Antibody mutations against the molybdopterin synthase sulfur carrier subunit

The target's only tryptophan lay on a strand in the binding site, among hydrophobic side chains bordered by polar loops. The target was the molybdopterin synthase sulfur carrier subunit from Piscirickettsiaceae, and the binder was an antibody Fv. Nothing was tested at the bench, so all structures and binding effects here are computed predictions.

Target: MSKVTVKLFASLMQYLPINSTKHHGFDYDITKNPTVGYLIDDLKLPRNVIHIVLLNGVYLDAETRDQKVLTDGDVLGFWPPVAGG

Starting Fv: VH: EVQLVQSGAEVKKPGASVKVSCKASGYTFTDYWMHWVRQAPGQGLEWIGGIYPRNGQTKYRQKFQGRVTMTADTSTSTVYMELSSLRSEDTAVYYCARGHSDDDFPFPFYGMDVWGQGTLVTVSS VL: DVQVTQSPSSLSASVGDRVTITCRSSQSISIGGIFNTLSWYLHKPGKAPQLLIYEGSKRASGVPDRFSGSGSGTDFTLTISSLQPEDFATYYCMQNYNFSPTFGQGTKVEIK

In silico complex, binder last:
């Protein structure tokens, strides 16, 4: 089964599946090689809250992220706006 | 306990290729990027490229694009870097270095926290 | 590509001195204005580089507290509050904004 590991941080953690077995994350089926934009919409993640998106550690610009195609073994992380640290 | 152990020194002629190995132990190999960094005599550190063993994704410094290939063997927890068309300027110590990760996620801001011992590659006529 | 430049290129100091090294990037290296992708390394001849500071200011495990990092965006500083004999080395900053790291040219710290 082709999958991507989705990680949700800070306030986005509230969107994790109840049965998640991974800290901050869960596996998402990508049999049809969806885009990041498709995944955001399918999971009903609040776009107005998503600030930082990393794919395999690489930052995805807001202008181009929706079109990025997901492949087996990818790790995708989402962060909301965060006060400075 | 976390260790990166590299293959031994190599002497090569110009135009040849070299393949350096880096065996990882003590951590989950697929959760961390592996980088290659070199230092030529009298020079600073130079990043060559990296590989994400989880899915084989690679990134290479533009100047090495076309001459470098990085691969990972998850069954042996080993990364390989092959550099072709060697020139005397490629004489350097080559390091593998683990990109730090947290919660099985590779973050770009953690730096390279564990380094191999280095492999001297000498290119001479 | 993002370039980083260190200053000074070398310095001489005595044990006990406060040492400051700066690293300036050609553009901001803070992801989302929050995550500084800057790290500092110590390198001695014949040894592998050692991570000292990550995320601009956070000390790596096992690194003595005399080492500190500060700054954000484009301007970063490594400070050694009281130089020790084992601290004579070359120091490098590295940025990793696009997951395509570049190192500064290095700062050699020599004993006076």
């Amino acid at each position: 089964m082709s999958k991507v590991t989705v990680k949700l941080f800070a306030s986005l953690m509230q969107y994790l599946p109840i049965n998640s077995t991974k800290h901050h994350g869960f596996d998402y089926d990508i049999t049809k090689n969806p885009t990041v934009g498709y995944l955001i919409d399918d999971l009903k993640l609040p776009r107005n809250v998503i600030h930082i998106v990393l794919l395999n550690g690489v930052y995805l610009d807001a202008e181009t992220r929706d079109q990025k195609v997901l492949t087996d073994g990818d790790v995708l992380g989402f962060w909301p706006p965060v006060a400075g640290g | 306990e976390v260790q990166l152990v590299q293959s031994g020194a190599e002497v090569k002629k110009p135009g040849a290729s070299v393949k350096v190995s880096c065996k990882a132990s003590g951590y989950t190999f697929t959760d961390y990027w592996m980088h290659w960094v070199r230092q030529a005599p009298g020079q600073g550190l130079e990043w060559i490229g990296g590989i994400y063993p989880r899915n084989g994704q690679t990134k290479y410094r533009q100047k090495f694009q076309g001459r470098v290939t990085m691969t990972a063997d998850t069954s042996t927890s080993t990364v390989y870097m092959e550099l072709s068309s060697l020139r005397s300027e490629d004489t350097a110590v080559y390091y593998c270095a683990r990109g730090h990760s947290d919660d099985d996620f590779p973050f770009p801001f953690y730096g390279m926290d564990v380094w191999g011992q280095g492999t001297l590659v000498t290119v001479s006529s | 590509d993002v370039q980083v430049t260190q200053s000074p290129s070398s310095l001489s100091a005595s044990v006990g001195d406060r040492v400051t090294i700066t690293c300036r990037s050609s553009q901001s290296i803070s992801i989302g204005g929050i995550f500084n992708t800057l790290s500092w390394y110590l390198h001695k001849p014949g040894k592998a580089p050692q991570l000292l500071i990550y995320e601009g200011s956070k000390r790596a495990s096992g690194v003595p507290d005399r080492f500190s990092g500060s700054g954000s965006g484009t301007d970063f500083t490594l400070t050694i509050s009281s130089l020790q004999p084992e601290d004579f080395a070359t120091y490098y900053c590295m940025q990793n904004y696009n997951f395509s790291p570049t190192f500064g040219q290095g700062t050699k710290v020599e004993i006076k």

Numbering runs sequentially along each chain. Antibody residues are marked heavy or light, and unmarked residues belong to the target.

At the start, W79 touched heavy F105 and heavy F107 of CDR-H3, plus light F35 of CDR-L1. CDR-H2 supplied hydrogen bonds to T5, N56, G73 and D74. Each mutant was compared with its parent, the best design up to that point.

1. Light I31F/F35V, both in CDR-L1, ranked worse than the starting Fv. Light F31 kept I52 but traded Y59 for L54, while light V35 lost the ring's contacts with I52 and W79. Valine was probably too short to reach them.

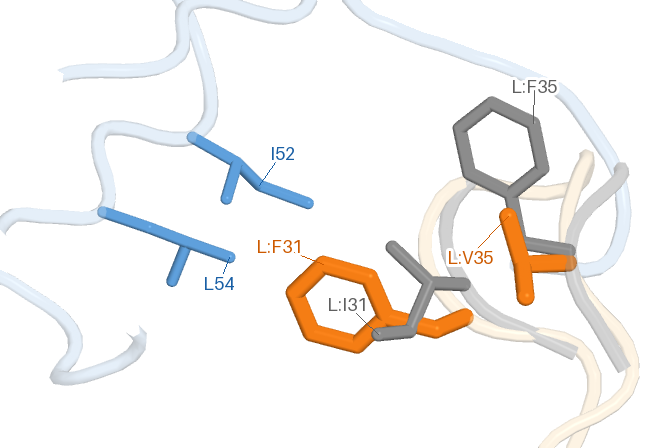
Light I31F/F35V near I52 and L54, with old side chains gray, new ones orange and target residues blue. In every panel, a dashed line is a polar contact in that particular model; a bond that most other predictions lack is treated as absent in the text.

2. Heavy F107P with light N98S was predicted to bind more weakly. The proline touched I52 and W79 instead of F9 and W79, and the CDR-L3 serine gave up a marginal contact with V58. The Fv shifted, and heavy F105 lost K7, L54 and V75, a plausible source of the penalty.

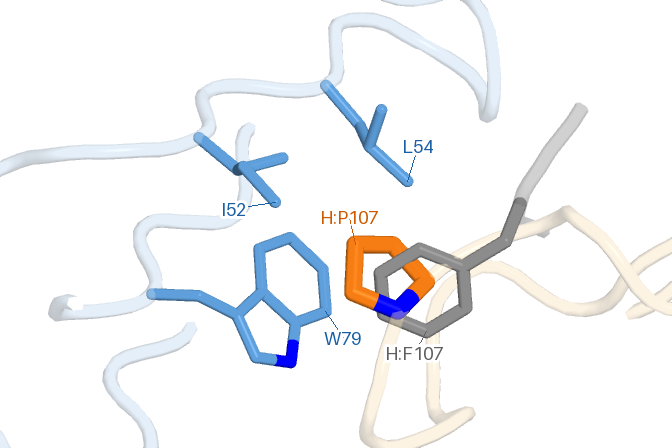
Heavy F107P beside I52, L54 and W79.

3. The calculation disfavored heavy P106L with light F35Y. The original proline had rested against N56, and the phenylalanine against I52 and W79. The mutant could not be placed reliably, so its contacts offered no explanation.

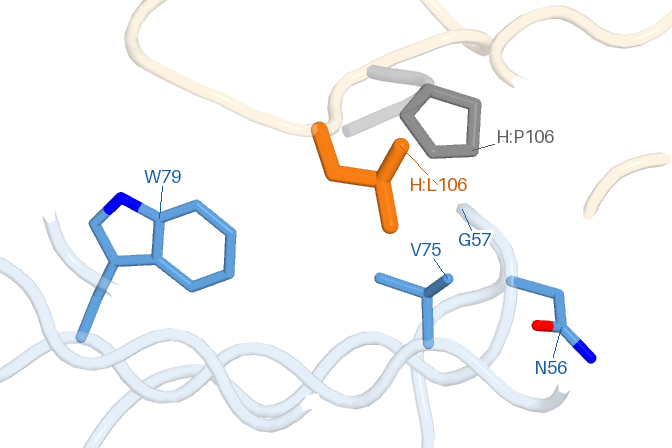
Heavy P106L with N56, G57, V75 and W79.

4. Heavy F105Q/P106Y ranked worse. Heavy F105 had covered K7, L54, V75, L76, G77 and W79, whereas glutamine only grazed F9 and H24. In a shifted pose, the tyrosine reached K7, F9 and W79 and hydrogen-bonded to the G57 backbone, apparently without making up for the missing ring.

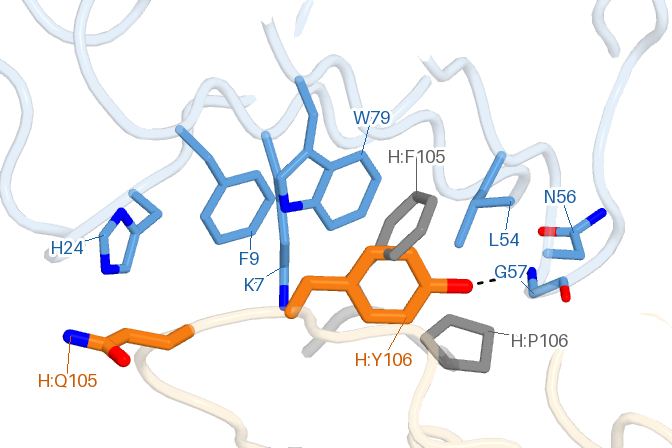
Heavy F105Q/P106Y among K7, F9, H24, G57 and W79.

5. Weaker binding was predicted for heavy N55Q with light G32Y. The CDR-H2 glutamine kept the hydrogen bond to D74, and the CDR-L1 tyrosine bonded to the H51 backbone while adding packing against H51 and I52. Heavy F105 lost L76, but the contacts did not clearly explain the result.

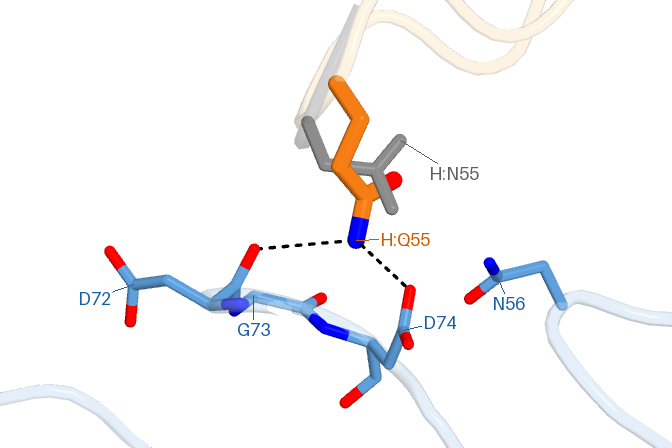
Heavy N55Q near N56, D72, G73 and D74.

6. Heavy Y52H/F105D ranked far worse. The parent's tyrosine had lain against N56 and V75, and its phenylalanine across the strands. No dependable pose emerged, though a carboxylate would be expected to suit that largely hydrophobic surface poorly, since burying a charge means stripping away its water.

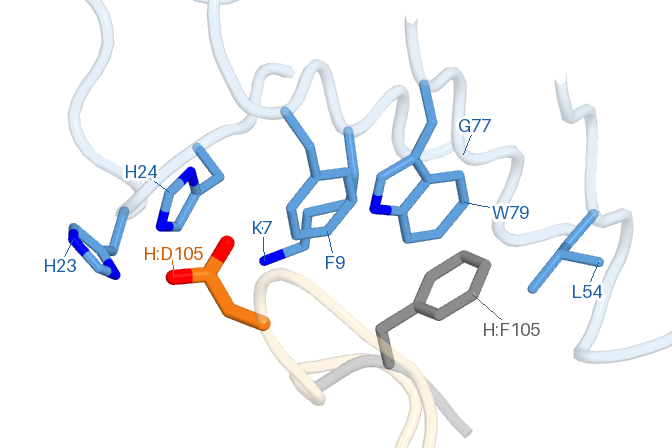
Heavy F105D overlaid on the parent's pose, with K7, F9, L54 and W79.

7. Heavy P106S with light F35Y was strongly disfavored by the calculation. Both positions had packed against the target, but the new complex was too uncertain to interpret. Mutant 3 shared the tyrosine and also replaced the proline, so neither position could be blamed alone.

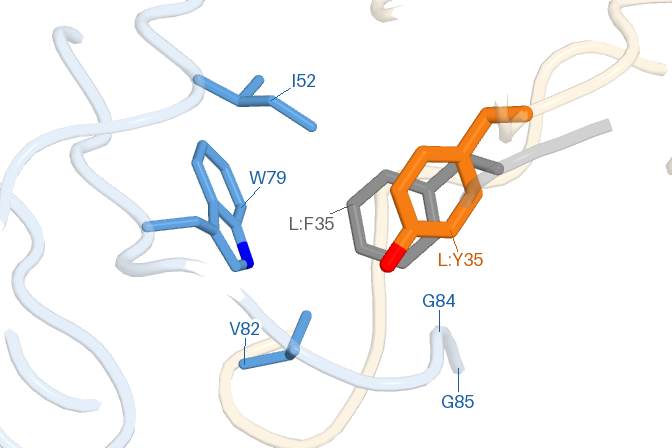
Light F35Y beside I52, W79 and V82.

8. Heavy Y52I/P106N was predicted to bind more weakly. Isoleucine lost the tyrosine's contacts with N56 and V75, and asparagine merely brushed K7 where proline had touched N56. Heavy N55 also exchanged its D74 hydrogen bond for one to the D72 backbone. Thinner packing around N56 may have contributed.

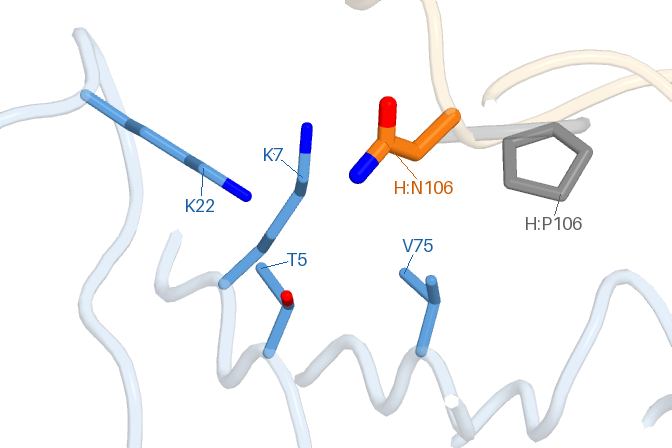
Heavy P106N with T5, K7, K22 and V75.

9. Heavy F107Y with light F99L ranked better and became the parent. The tyrosine retained W79 but lost F9, while the CDR-L3 leucine covered G57 and V58 as phenylalanine had. Heavy Y52 also lost V75, so the contacts left the gain unexplained.

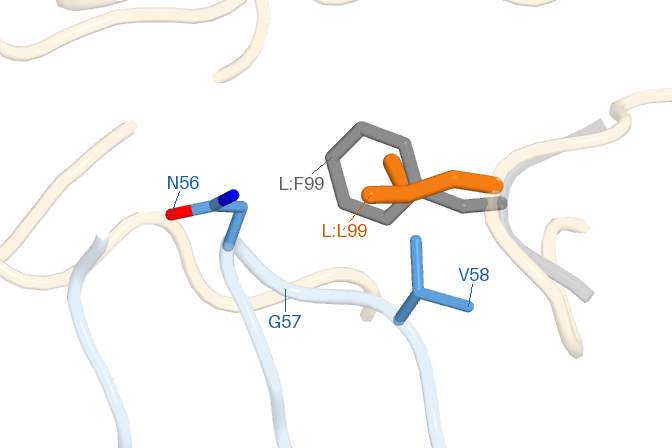
Light F99L near N56, G57 and V58.

10. The calculation favored heavy Y107V with light L99M, and both were carried forward. Valine gave up W79 and only skimmed L54 and G57, while methionine kept G57 but not V58. Nearby, heavy F105 gained F9 in place of L76, and heavy P106 gained V75. The smaller side chain may have let its CDR-H3 neighbors settle differently.

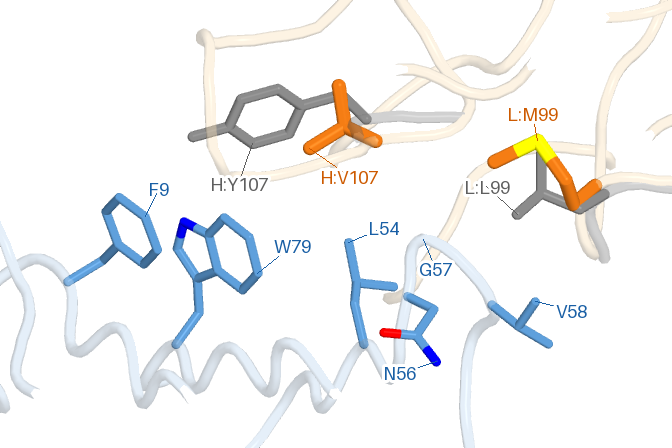
Heavy Y107V and light L99M with L54, G57, V58 and W79.

11. Heavy F105D with light I34F was predicted to bind far more weakly. Aspartate made no lasting contact where the ring had spanned the strands, and the salt bridge from heavy D104 to K7 disappeared. Light F34 added I52 to the existing V82 contact, which seemed poor compensation.

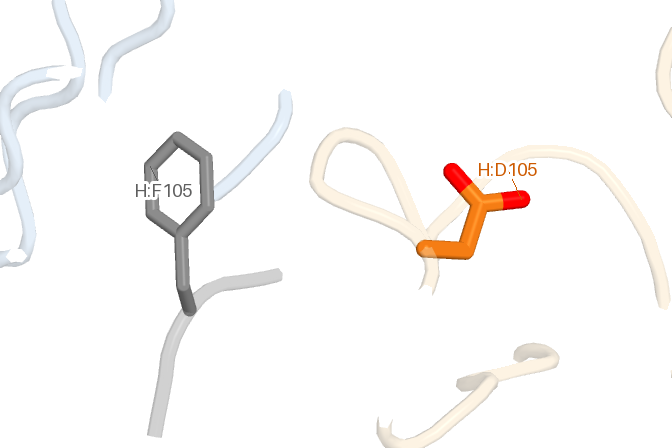
Heavy F105D, with no target residue near enough to draw.

12. Heavy P106F/V107F ranked about level with the parent, which was retained. Heavy F106 left the proline's partners, N56, G57 and V75, for F9, W79 and V82, while heavy F107 reached G85. In this shifted pose heavy F105 lost K7, F9 and L54, so new aromatic packing may simply have offset the old.

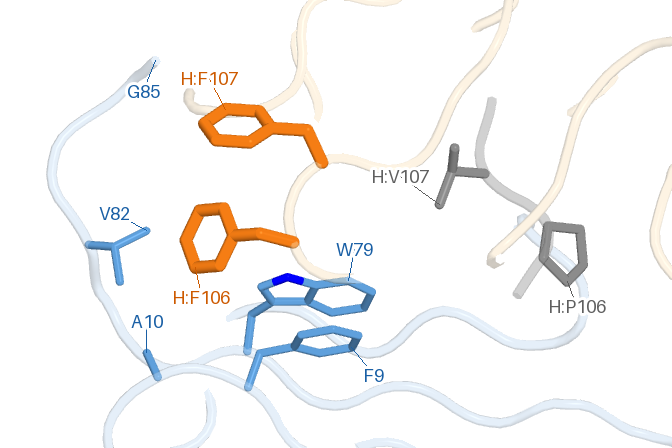
Heavy P106F/V107F among F9, W79, V82 and G85.

13. Light F35P/N98D ranked far worse. Proline lost the ring's packing against I52 and W79, whereas aspartate stayed at the fringe of V58 and Y59, like the asparagine before it. The missing ring was the likelier cause, although backbone strain or the added charge could have mattered.

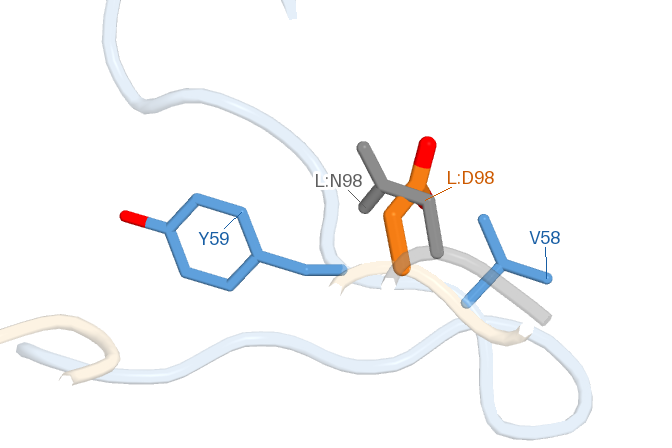
Light N98D beside V58 and Y59.

14. Heavy D104W with light I34N was predicted to bind more tightly and became the parent. The tryptophan replaced a salt bridge to K7 with packing against T5, K7, K22, G25 and V75, plus a hydrogen bond to the H23 backbone. Light N34 kept V82, and heavy D102 and heavy D103 gained hydrogen bonds to K7 and H23, respectively. An indole can lie along the hydrocarbon stems of lysines, which may explain the gain, though it was not tested alone.

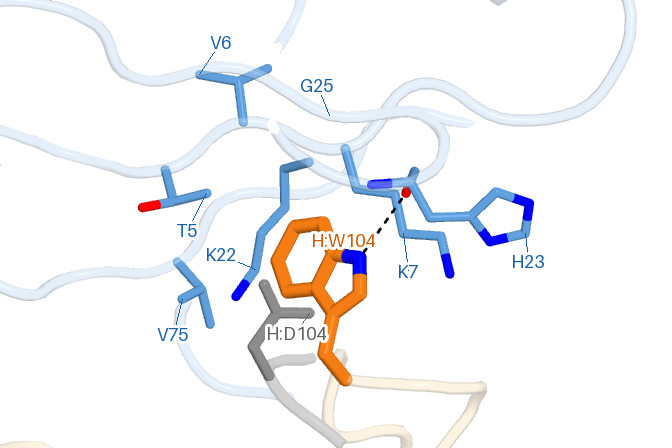
Heavy D104W among T5, K7, K22, H23, G25 and V75.

15. The calculation strongly disfavored heavy P106S with light G33F. The proline had touched N56, G57 and V75, while the CDR-L1 glycine had no persistent partner. Without a trustworthy pose the cause stayed open, but replacing either proline or glycine can alter a loop's shape.

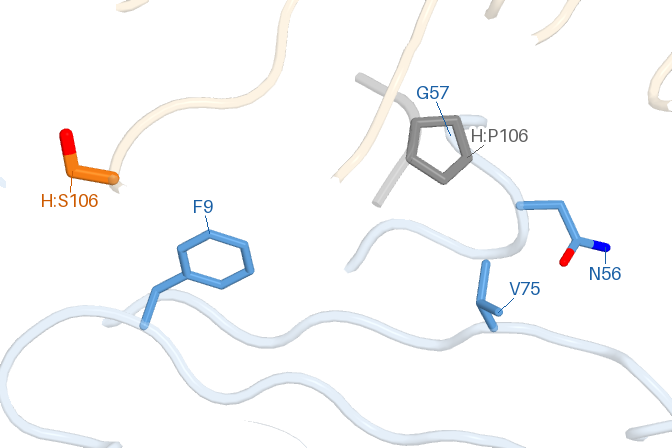
Heavy P106S overlaid on the parent's pose, with F9, N56, G57 and V75.

16. Heavy W104D/F105D ranked far worse. Heavy D104 restored the K7 salt bridge and touched H23 and H24, but heavy D105 scarcely reached F9, and heavy P106 lost N56 and G57. The ion pair apparently could not replace the broad packing of two aromatic side chains.

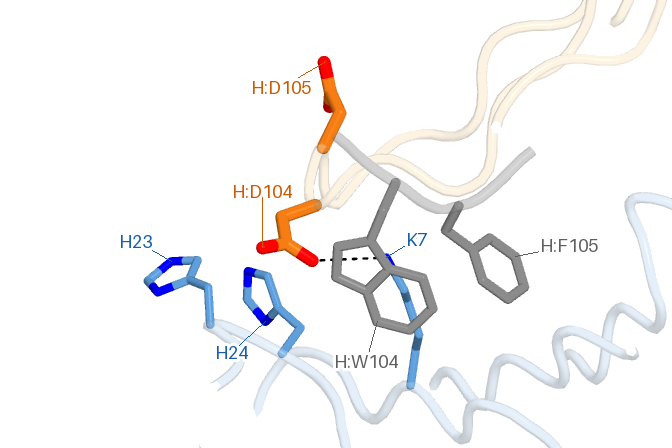
Heavy W104D/F105D near K7, H23 and H24.

The best design was mutant 14, carrying heavy D104W/F107V and light I34N/F99M relative to the start. It ranked far better than the starting Fv, and its interface was predicted with confidence.

Final Fv: VH: EVQLVQSGAEVKKPGASVKVSCKASGYTFTDYWMHWVRQAPGQGLEWIGGIYPRNGQTKYRQKFQGRVTMTADTSTSTVYMELSSLRSEDTAVYYCARGHSDDWFPVPFYGMDVWGQGTLVTVSS VL: DVQVTQSPSSLSASVGDRVTITCRSSQSISIGGNFNTLSWYLHKPGKAPQLLIYEGSKRASGVPDRFSGSGSGTDFTLTISSLQPEDFATYYCMQNYNMSPTFGQGTKVEIK

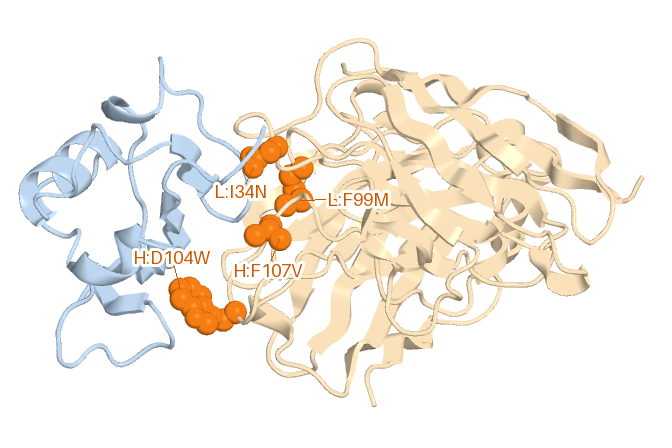
The final complex, with the target pale blue, the Fv pale orange and side chains that differ from the start as orange spheres.

Because mutations came in pairs, the preferences at single positions remain inferences. The predictions favored aromatic coverage of the target's strands: phenylalanine at heavy 105 across L54, V75 and W79, tryptophan at heavy 104 beside K7 and K22, and phenylalanine at light 35 against I52 and W79. Around that core, the best design kept heavy Y52 and heavy P106 against N56 and V75, along with the polar CDR-H2 side chains bonded to T5, N56, G73 and D74. Rings were dispensable at heavy 107 and light 99, where valine and methionine served, and light 34 accepted asparagine.

The calculation disfavored every mutant that put a polar or charged residue at heavy 105, or replaced light F35 or heavy Y52. Replacing heavy P106 at best broke even, and adding rings at light 31 to 34 never accompanied a predicted gain.